# Shaping a minibinder against a Eubacteriales recombinase

The starting design is an 86-residue minibinder that rests its third and fourth helices against a recombinase from Eubacteriales. All structures and outcomes here are computed predictions, untested by experiment.

Target sequence, possibly a single domain: MKKQKSILQNQSKKQCYLCMVLYGDYSYKYVEDHHIFFGTSNRKNSEKHGFKVNLCLGHHRESNEAVHNNRETDLLLKKMCQEEYEKTHTRQEFVQIIGKSYLGGEFVRT

Starting design: GRRRIRALARDMAALLLRSNRYSRRTARALRRIARKYRKTESEAVVLKFALSVTLRAAARAGRPASPREARRFYNFVVNFMEFMEQ

The predicted pose of the binder on its target:
């Protein structure tokens, strides 16, 4: 099956998306492909629409800050993905694909 | 543009230097800066993360953020915003 390109990064470069975003670390390292939206249907939708990034082991599954161990890390990726998609699509189109919106909350409050 | 990115980074560094810890007052100021420069929700979250981490590190060292730490923070904000615009 042909893999869809990520809308967030060039995945042929073995860089961790969260290392780049959170720490300015652009080094090449071992990464795993992470589908941003979970569930049987939404994993397929994540591949179909390129809602995926490369993550190092620390950000994927092997630390307290990893997306699978940390709701704030998980939500950050979901927000970044929806924001990128909405540069060229409507929120209604995103909600049709994923089933909800991760934007419009009051996350900037303390 | 680069001029606007530098202005954002200056405002963020100034906030760092006048803050002893990540307080409600600091969070309010960050929100005002994010609105001033029209930053997205995720961009504001990253700026909050970087600011809070920097303030915690200075507090653990028993001192306010130094000018060198403020310069590193300024450069992070510039580089982050350039990354987001690519």
């Amino acid at each position: 099956m042909k893999k869809q390109k990520s809308i967030l990064q060039n995945q042929s470069k073995k860089q961790c998306y969260l290392c780049m975003v959170l720490y300015g670390d652009y080094s090449y390292k071992y990464v795993e492909d992470h589908h941003i939206f979970f569930g049987t249907s939404n994993r397929k939708n994540s591949e179909k629409h390129g809602f995926k990034v490369n993550l190092c082991l620390g950000h994927h599954r092997e630390s307290n800050e990893a997306v699978h161990n940390n709701r704030e890390t998980d939500l950050l990726l979901k927000k970044m993905c929806q924001e990128e998609y909405e540069k060229t699509h409507t929120r209604q189109e995103f909600v049709q694909i994923i089933g909800k919106s991760y934007l419009g909350g009051e996350f900037v409050r303390t | 543009g680069r001029r606007r990115i530098r202005a954002l980074a200056r405002d963020m560094a100034a906030l760092l230097l006048r803050s002893n810890r990540y307080s409600r007052r600091t969070a309010r100021a960050l929100r005002r800066i994010a609105r001033k420069y029209r930053k997205t929700e995720s961009e504001a979250v990253v700026l909050k993360f970087a600011l809070s981490v920097t303030l915690r590190a200075a507090a653990r060292a028993g001192r306010p953020a130094s000018p060198r730490e403020a310069r590193r923070f300024y450069n992070f904000v510039v580089n982050f915003m350039e990354f987001m615009e690519q």

On the polar side of the interface, binder residues Thr40, Glu41 and Ser42 gather around target Lys79 and Glu83. On the hydrophobic side, binder Val45, Val46, Phe49, Phe76, Phe83 and Met84 cover a patch that includes target Val21, Leu22, Tyr23, Leu76 and Met80.

Each variant is built from, and compared with, the best design so far, called the reference.

## 1. What does Phe80Leu do?

Binder Phe80, in helix 4, only grazes target Val21. With leucine, predicted affinity decreases sharply, and no reliable pose emerges. So light a contact does not explain the loss; the ring may support the binder's own packing.

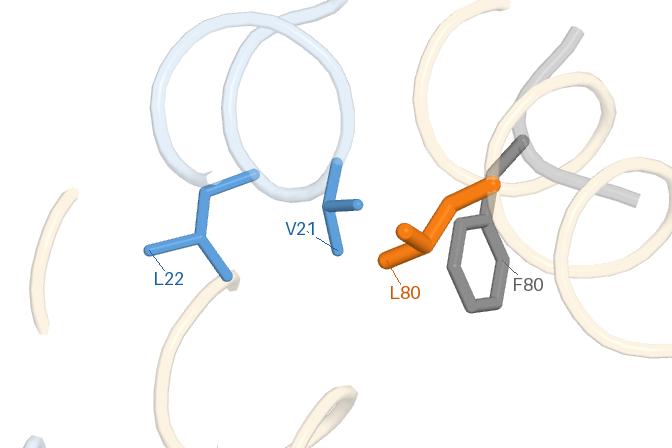
Phe80Leu near target Val21 and Leu22, with the old side chain gray, the new one orange and target residues blue. In every panel, a dashed line is a polar contact in that particular model; only those that persist from model to model count as bonds in the text.

## 2. How does Glu41Ala fare?

Binder Glu41, in helix 3, forms a salt bridge with target Lys79, lies against Leu103, and hydrogen-bonds to the Gly104 backbone and, through its own backbone, to Glu83. Alanine is predicted to be severely damaging. The binder's placement becomes uncertain, plausibly because a methyl group cannot replace the carboxylate's interactions.

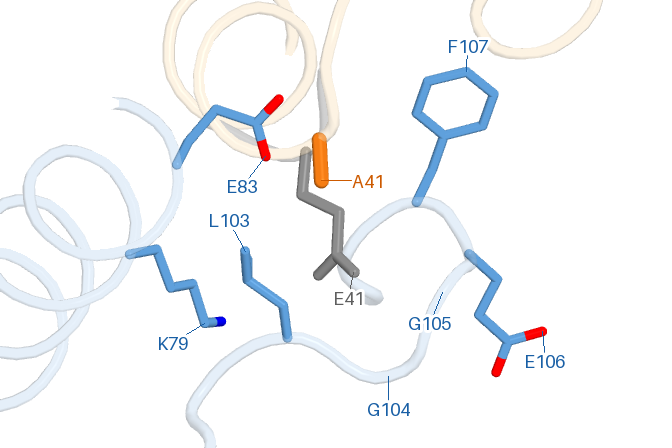
Glu41Ala among target Lys79, Glu83, Leu103 and Gly104.

## 3. What happens with Glu41Val?

Valine replaces the same binder glutamate, the partner of target Lys79. This variant comes out far behind in the prediction and has no dependable pose. Hydrophobic bulk apparently cannot stand in for charge and hydrogen bonding.

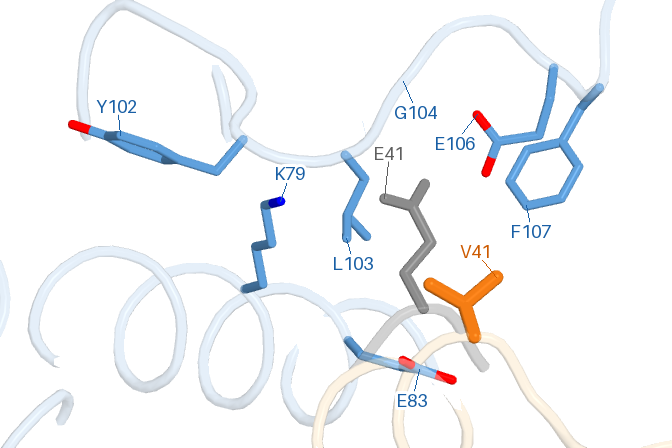
Glu41Val with target Lys79, Glu83, Leu103 and Gly104.

## 4. How do Thr40Tyr and Glu41Trp act together?

Binder Thr40, a loop residue hydrogen-bonded to target Glu83, becomes aromatic along with its salt-bridging neighbor Glu41. The result is expected to be a much weaker binder, with no trustworthy placement. Lost charge pairing and crowding are both possible causes, and the mutations' effects cannot be separated.

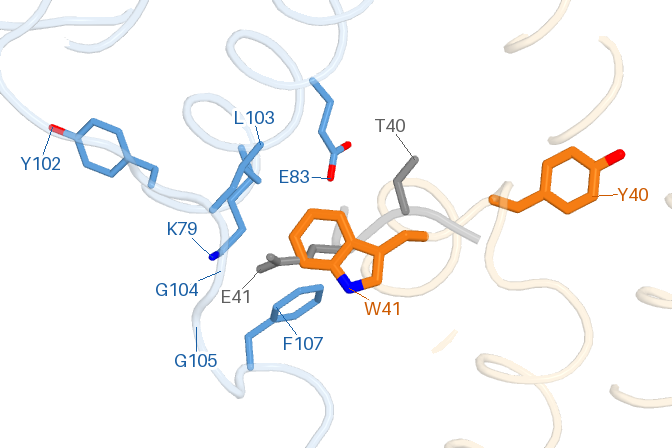
Thr40Tyr and Glu41Trp, laid onto the earlier pose, near target Lys79, Glu83 and Phe107.

## 5. What follows from Ser42Arg?

Binder Ser42, in helix 3, sits against target Lys79 and Met80 and hydrogen-bonds to Glu83 through both backbone and side chain. The variant is predicted to bind far more weakly, and its pose is unresolved. Although arginine could pair with a glutamate, it is probably too large here.

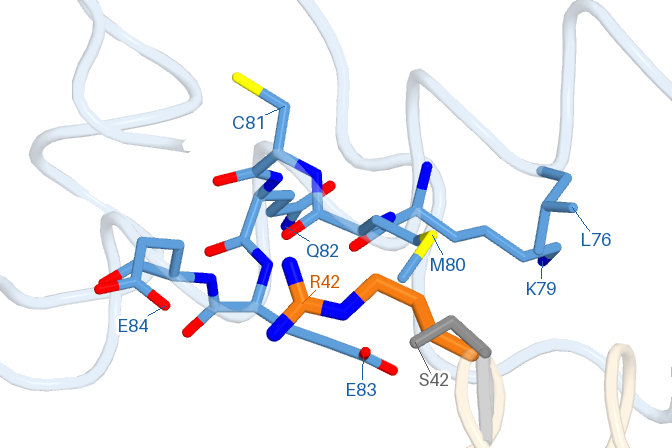
Ser42Arg, laid onto the earlier pose, beside target Lys79, Met80 and Glu83.

## 6. What is the effect of Phe49Val?

Binder Phe49, in helix 3, rests on target Leu22 and Tyr23. Predicted affinity decreases steeply with valine, and no convincing complex forms. A short, beta-branched side chain probably covers too little surface, and it is also less suited to a helix.

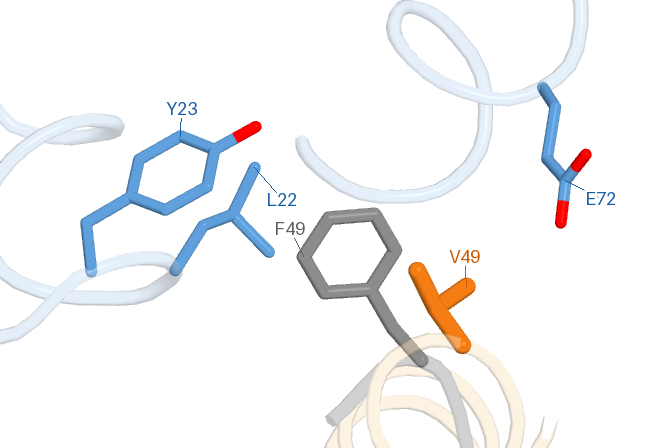
Phe49Val with target Leu22, Tyr23 and Glu72.

## 7. Does Lys39Leu make a difference?

Binder Lys39 lies in a loop and has no lasting contact with the target. Leucine is predicted to be advantageous, and this variant becomes the reference.

Leu39 makes no steady contact either. Elsewhere, binder Leu30 now meets target Val108, while binder Ser42 stops touching target Lys79. Any benefit seems indirect, perhaps through the loop's conformation.

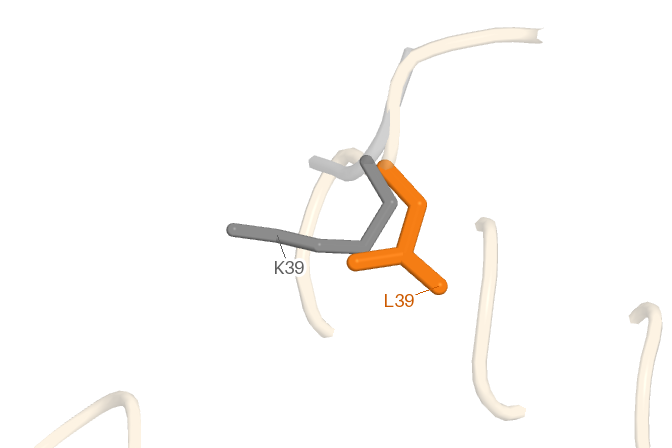
Lys39Leu, with no target residue close enough to draw.

## 8. How does Val45Leu compare?

Binder Val45, in helix 3, touches target Leu76. With leucine, predicted affinity increases, so the mutation is carried forward with Lys39Leu.

Leu45 keeps that contact and also reaches target Lys79 and Phe107. Its extra length likely fills space that valine leaves open, and leucine generally favors helices.

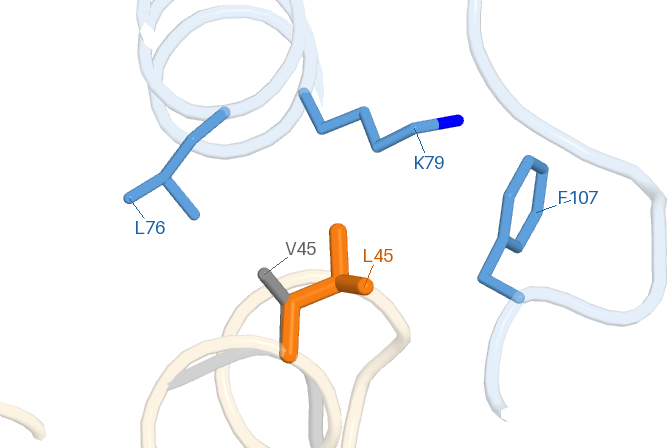
Val45Leu among target Leu76, Lys79 and Phe107.

## 9. What does Val46Tyr change?

Binder Val46, next along helix 3, nestles among target Val21, Leu22 and Leu76. Tyrosine is predicted to be highly damaging, leaving the binder without a credible pose. This hydrophobic spot probably lacks room for a large ring with a polar tip.

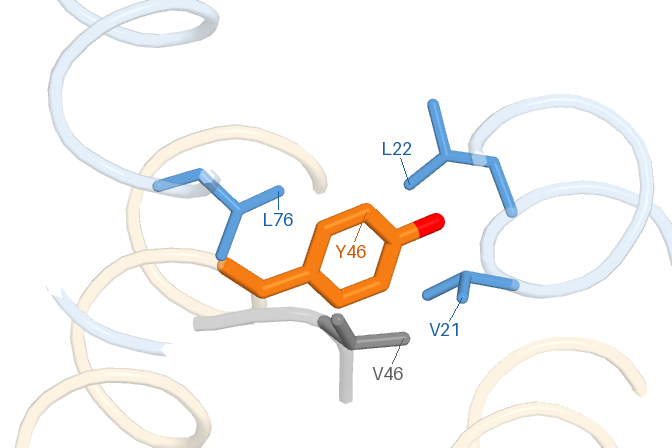
Val46Tyr beside target Val21, Leu22 and Leu76.

## 10. What comes of pairing Phe49Met with Phe83Arg?

Binder Phe49 contacts target Leu22 and Tyr23, while binder Phe83, in helix 4, covers target Tyr17, Met20, Val21 and Tyr26. The pair comes out ahead in the prediction, and both mutations join the reference.

Met49 lies against target Glu72. Arg83 hydrogen-bonds to the backbone of target Met20, Val21 and Leu22 and touches Tyr23 and Gly24. Arginine plausibly suits the exposed carbonyls where this target helix ends, though the variant cannot divide the credit.

Binder Lys48 also gains a salt bridge to target Glu72, and binder Leu45 trades target Phe107 for Leu75. Binder Thr40 loses its hydrogen bond to target Glu83, and binder Val46 its contact with target Val21.

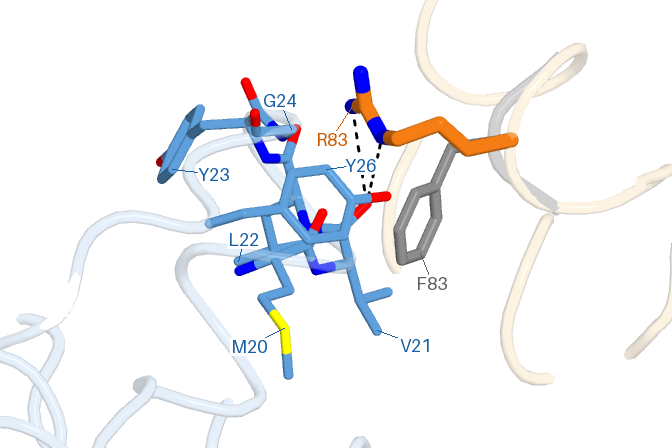
Phe83Arg, with the old binder laid onto the new pose, near target Met20 through Gly24 and Tyr26.

## 11. Where does Phe80His leave the design?

Binder Phe80 still just brushes target Val21. The histidine variant is predicted to bind more weakly, even though His80 hydrogen-bonds to that residue's backbone. The bond may not repay the cost of placing a polar ring in hydrophobic surroundings.

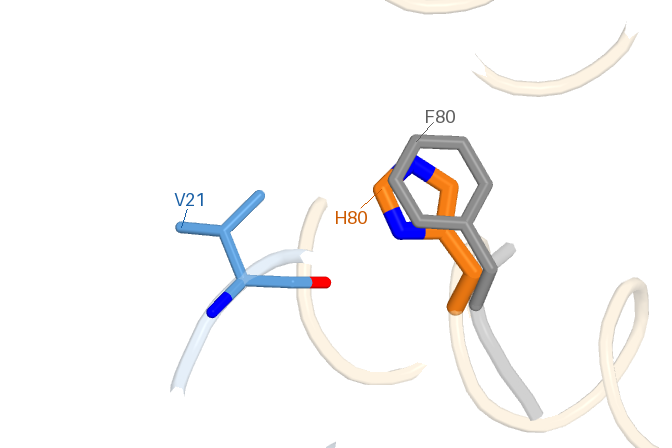
Phe80His next to target Val21.

## 12. What do Leu30Thr and Thr40Asn do together?

Binder Leu30, in helix 2, leans on target Val108, and binder Thr40 now only skims target Glu83. Predicted affinity decreases greatly.

Asn40 hydrogen-bonds to Glu83, but Thr30 has no steady partner and the pose shifts. The binder gains contacts with target Val21, Leu22 and Leu76, while its Arg31, Ala44 and Leu45 lose their packing against target Val108, Phe107 and Leu75, respectively. A looser hold on the target's C-terminal loop may be responsible, though neither mutation is isolated.

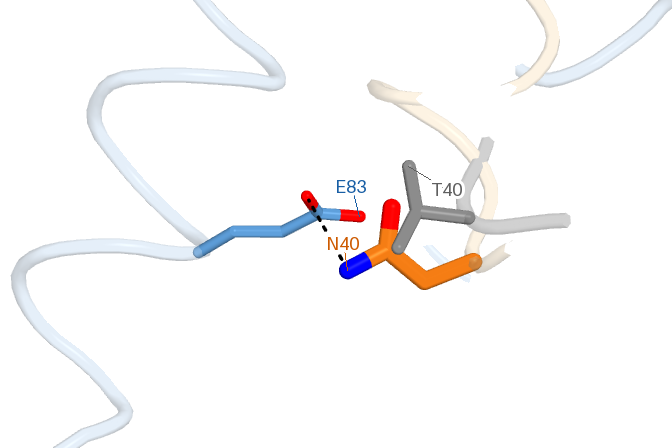
Thr40Asn beside target Glu83.

## 13. How does Met49Val turn out?

Binder Met49 rests against target Glu72. With valine, the design is expected to be a weaker binder. Val49 still touches Glu72, but binder Arg31 loses its packing against target Val108. As in variant 6, a short, branched residue may fit this helical position poorly.

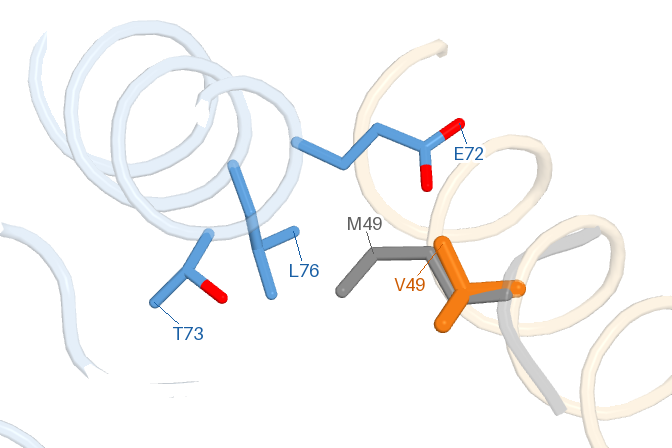
Met49Val with target Glu72, Thr73 and Leu76.

## 14. What happens with Phe80Trp?

A larger ring replaces binder Phe80, which has only a glancing contact with target Val21. The variant comes out behind in the prediction. Trp80 reaches target Leu22, but binder Arg83 loses its hydrogen bond to the target's Val21 backbone, suggesting that the added bulk disturbs that neighbor.

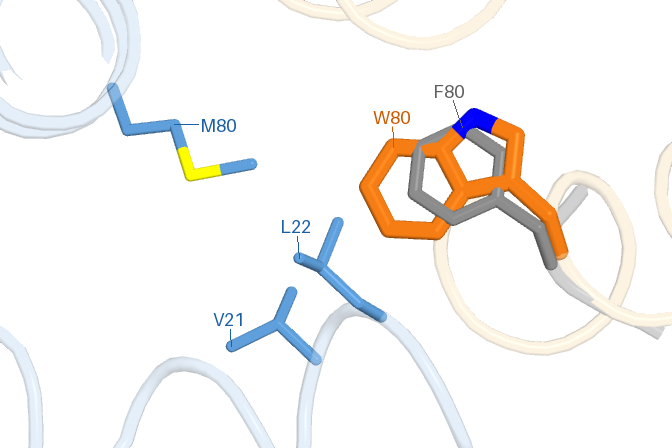
Phe80Trp near target Val21, Leu22 and Met80.

## 15. How do Ser23Thr and Ser42His fare?

Binder Ser23, in a loop, lightly touches target Thr110; binder Ser42 contacts target Met80 and hydrogen-bonds to Glu83. Together the mutations are predicted to be very damaging, and no clear pose remains. Crowding at position 42 would agree with Ser42Arg, but Ser23Thr may contribute.

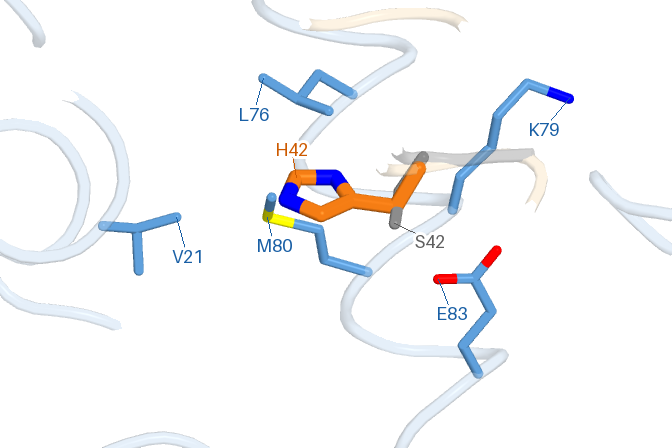
Ser42His, laid onto the earlier pose, among target Lys79, Met80 and Glu83.

## 16. What results from Leu45Asp with Glu69Val?

Binder Leu45 contacts target Glu72, Leu75, Leu76 and Lys79, whereas binder Glu69, in helix 4, has no regular target partner. This variant is predicted to bind much more weakly.

Val69 likewise lacks a partner. In a shifted pose, Asp45 pairs with target Lys79 and hydrogen-bonds to the Gly104 backbone, while binder Glu41 loses its links to target Lys79, Glu83 and Leu103. Binder Ser42 and Met49 find new contacts. Aspartate may both sacrifice hydrophobic packing and compete with Glu41, although Glu69Val cannot be ruled out.

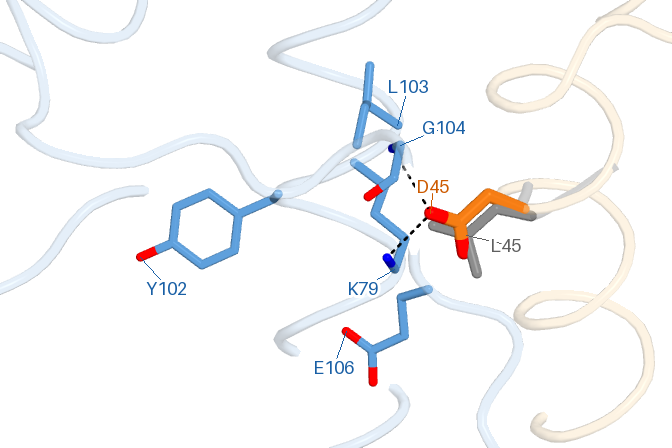
Leu45Asp, with the old binder laid onto the new pose, near target Lys79, Leu103 and Gly104.

## 17. What do Gly1Ser and Arg83Phe change?

Binder Gly1 makes no persistent target contact, while binder Arg83 hydrogen-bonds to the backbone of target Met20, Val21 and Leu22. Predicted affinity decreases. Ser1 remains unengaged, and Phe83 lies against target Met20, Val21 and Tyr26. Losing arginine's hydrogen bonds is the likelier cause, though it is not tested alone.

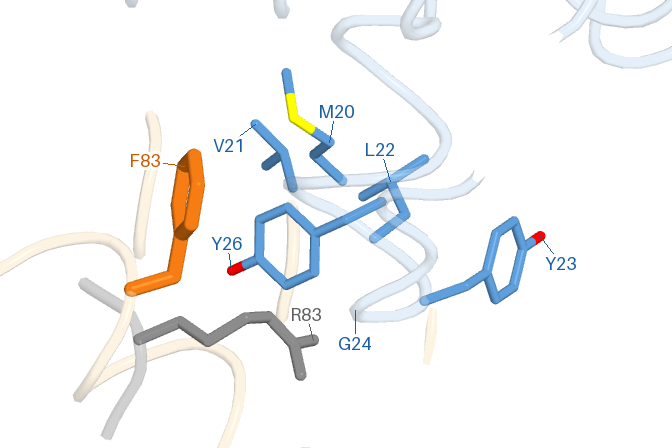
Arg83Phe beside target Met20 through Gly24 and Tyr26.

## 18. How does Glu41Val behave in the current reference?

Binder Glu41 has its original partners, including target Lys79, and now touches target Phe107 too. Valine again falls far behind in the prediction, with no reliable placement. The mutations carried forward apparently do not make this glutamate dispensable.

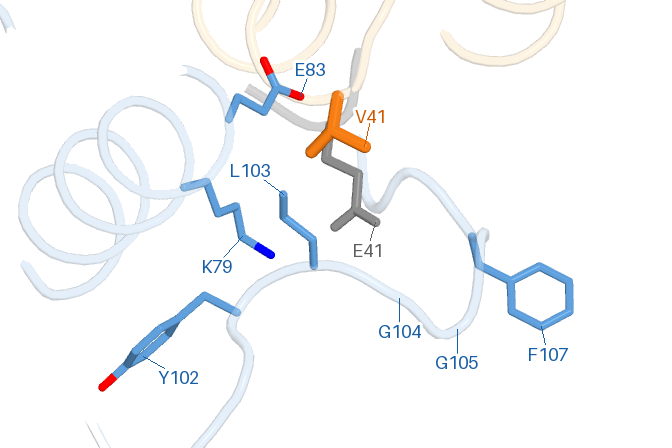
Glu41Val among target Lys79, Glu83, Leu103 and Phe107.

## 19. Does Arg24Lys matter?

Binder Arg24, in helix 2, grazes target Thr110. Lysine is predicted to be tolerated, with essentially no change, and the reference stays. Lys24 touches Thr110 just as lightly, so either positive side chain seems to serve at this edge.

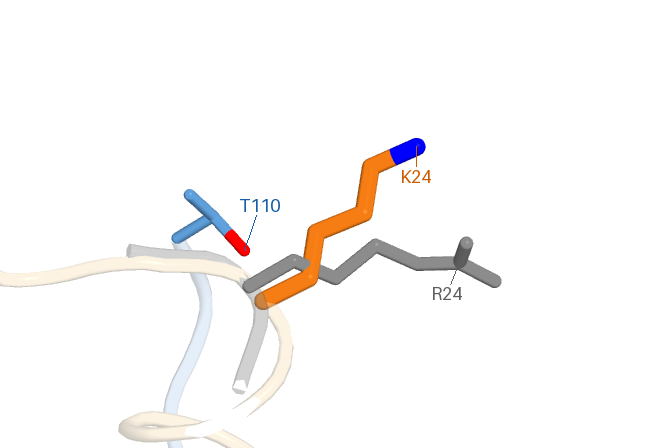
Arg24Lys next to target Thr110.

## The best design

Variant 10 is the best overall, carrying Lys39Leu, Val45Leu, Phe49Met and Phe83Arg. It is predicted to bind far more tightly than the starting design, with a confidently modelled interface.

Final sequence: GRRRIRALARDMAALLLRSNRYSRRTARALRRIARKYRLTESEALVLKMALSVTLRAAARAGRPASPREARRFYNFVVNFMERMEQ

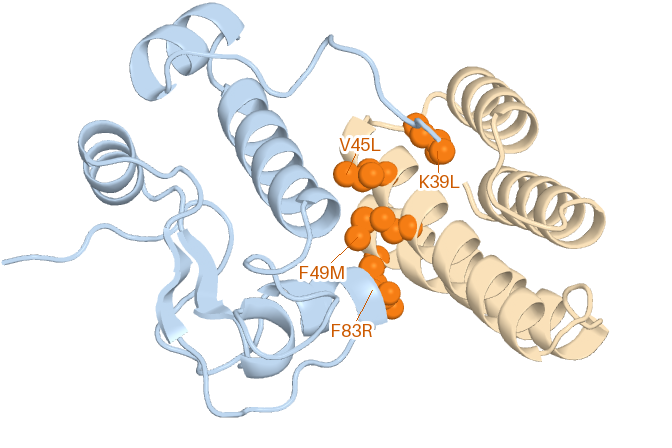
The final complex, with the target pale blue, the binder pale orange and side chains that differ from the start as orange spheres.

## What this target wants from a binder

The predictions favor a polar anchor in helix 3: glutamate at binder position 41 for target Lys79 and the Gly104 backbone, and a small serine at 42 for target Glu83. Beside it, they favor hydrophobic residues of matched size around target Leu76, with leucine at binder position 45 and compact valine at 46.

Methionine at 49 and arginine at 83 are favored together. The arginine bonds to the target backbone from Met20 to Leu22, while binder Met49 and Lys48 meet target Glu72. Binder Tyr22, Leu30 and Arg31 extend the interface along target Val108 to Thr110. Leucine at binder position 39 and phenylalanine at 80 are preferred despite little or no direct contact.

The predictions argue against replacing the binder's Glu41 or Phe80, adding bulk at 42 or 46, placing valine at 49 and, probably, putting a negative charge at 45. They also caution against gaining a new hydrogen bond at the expense of the contacts already in place.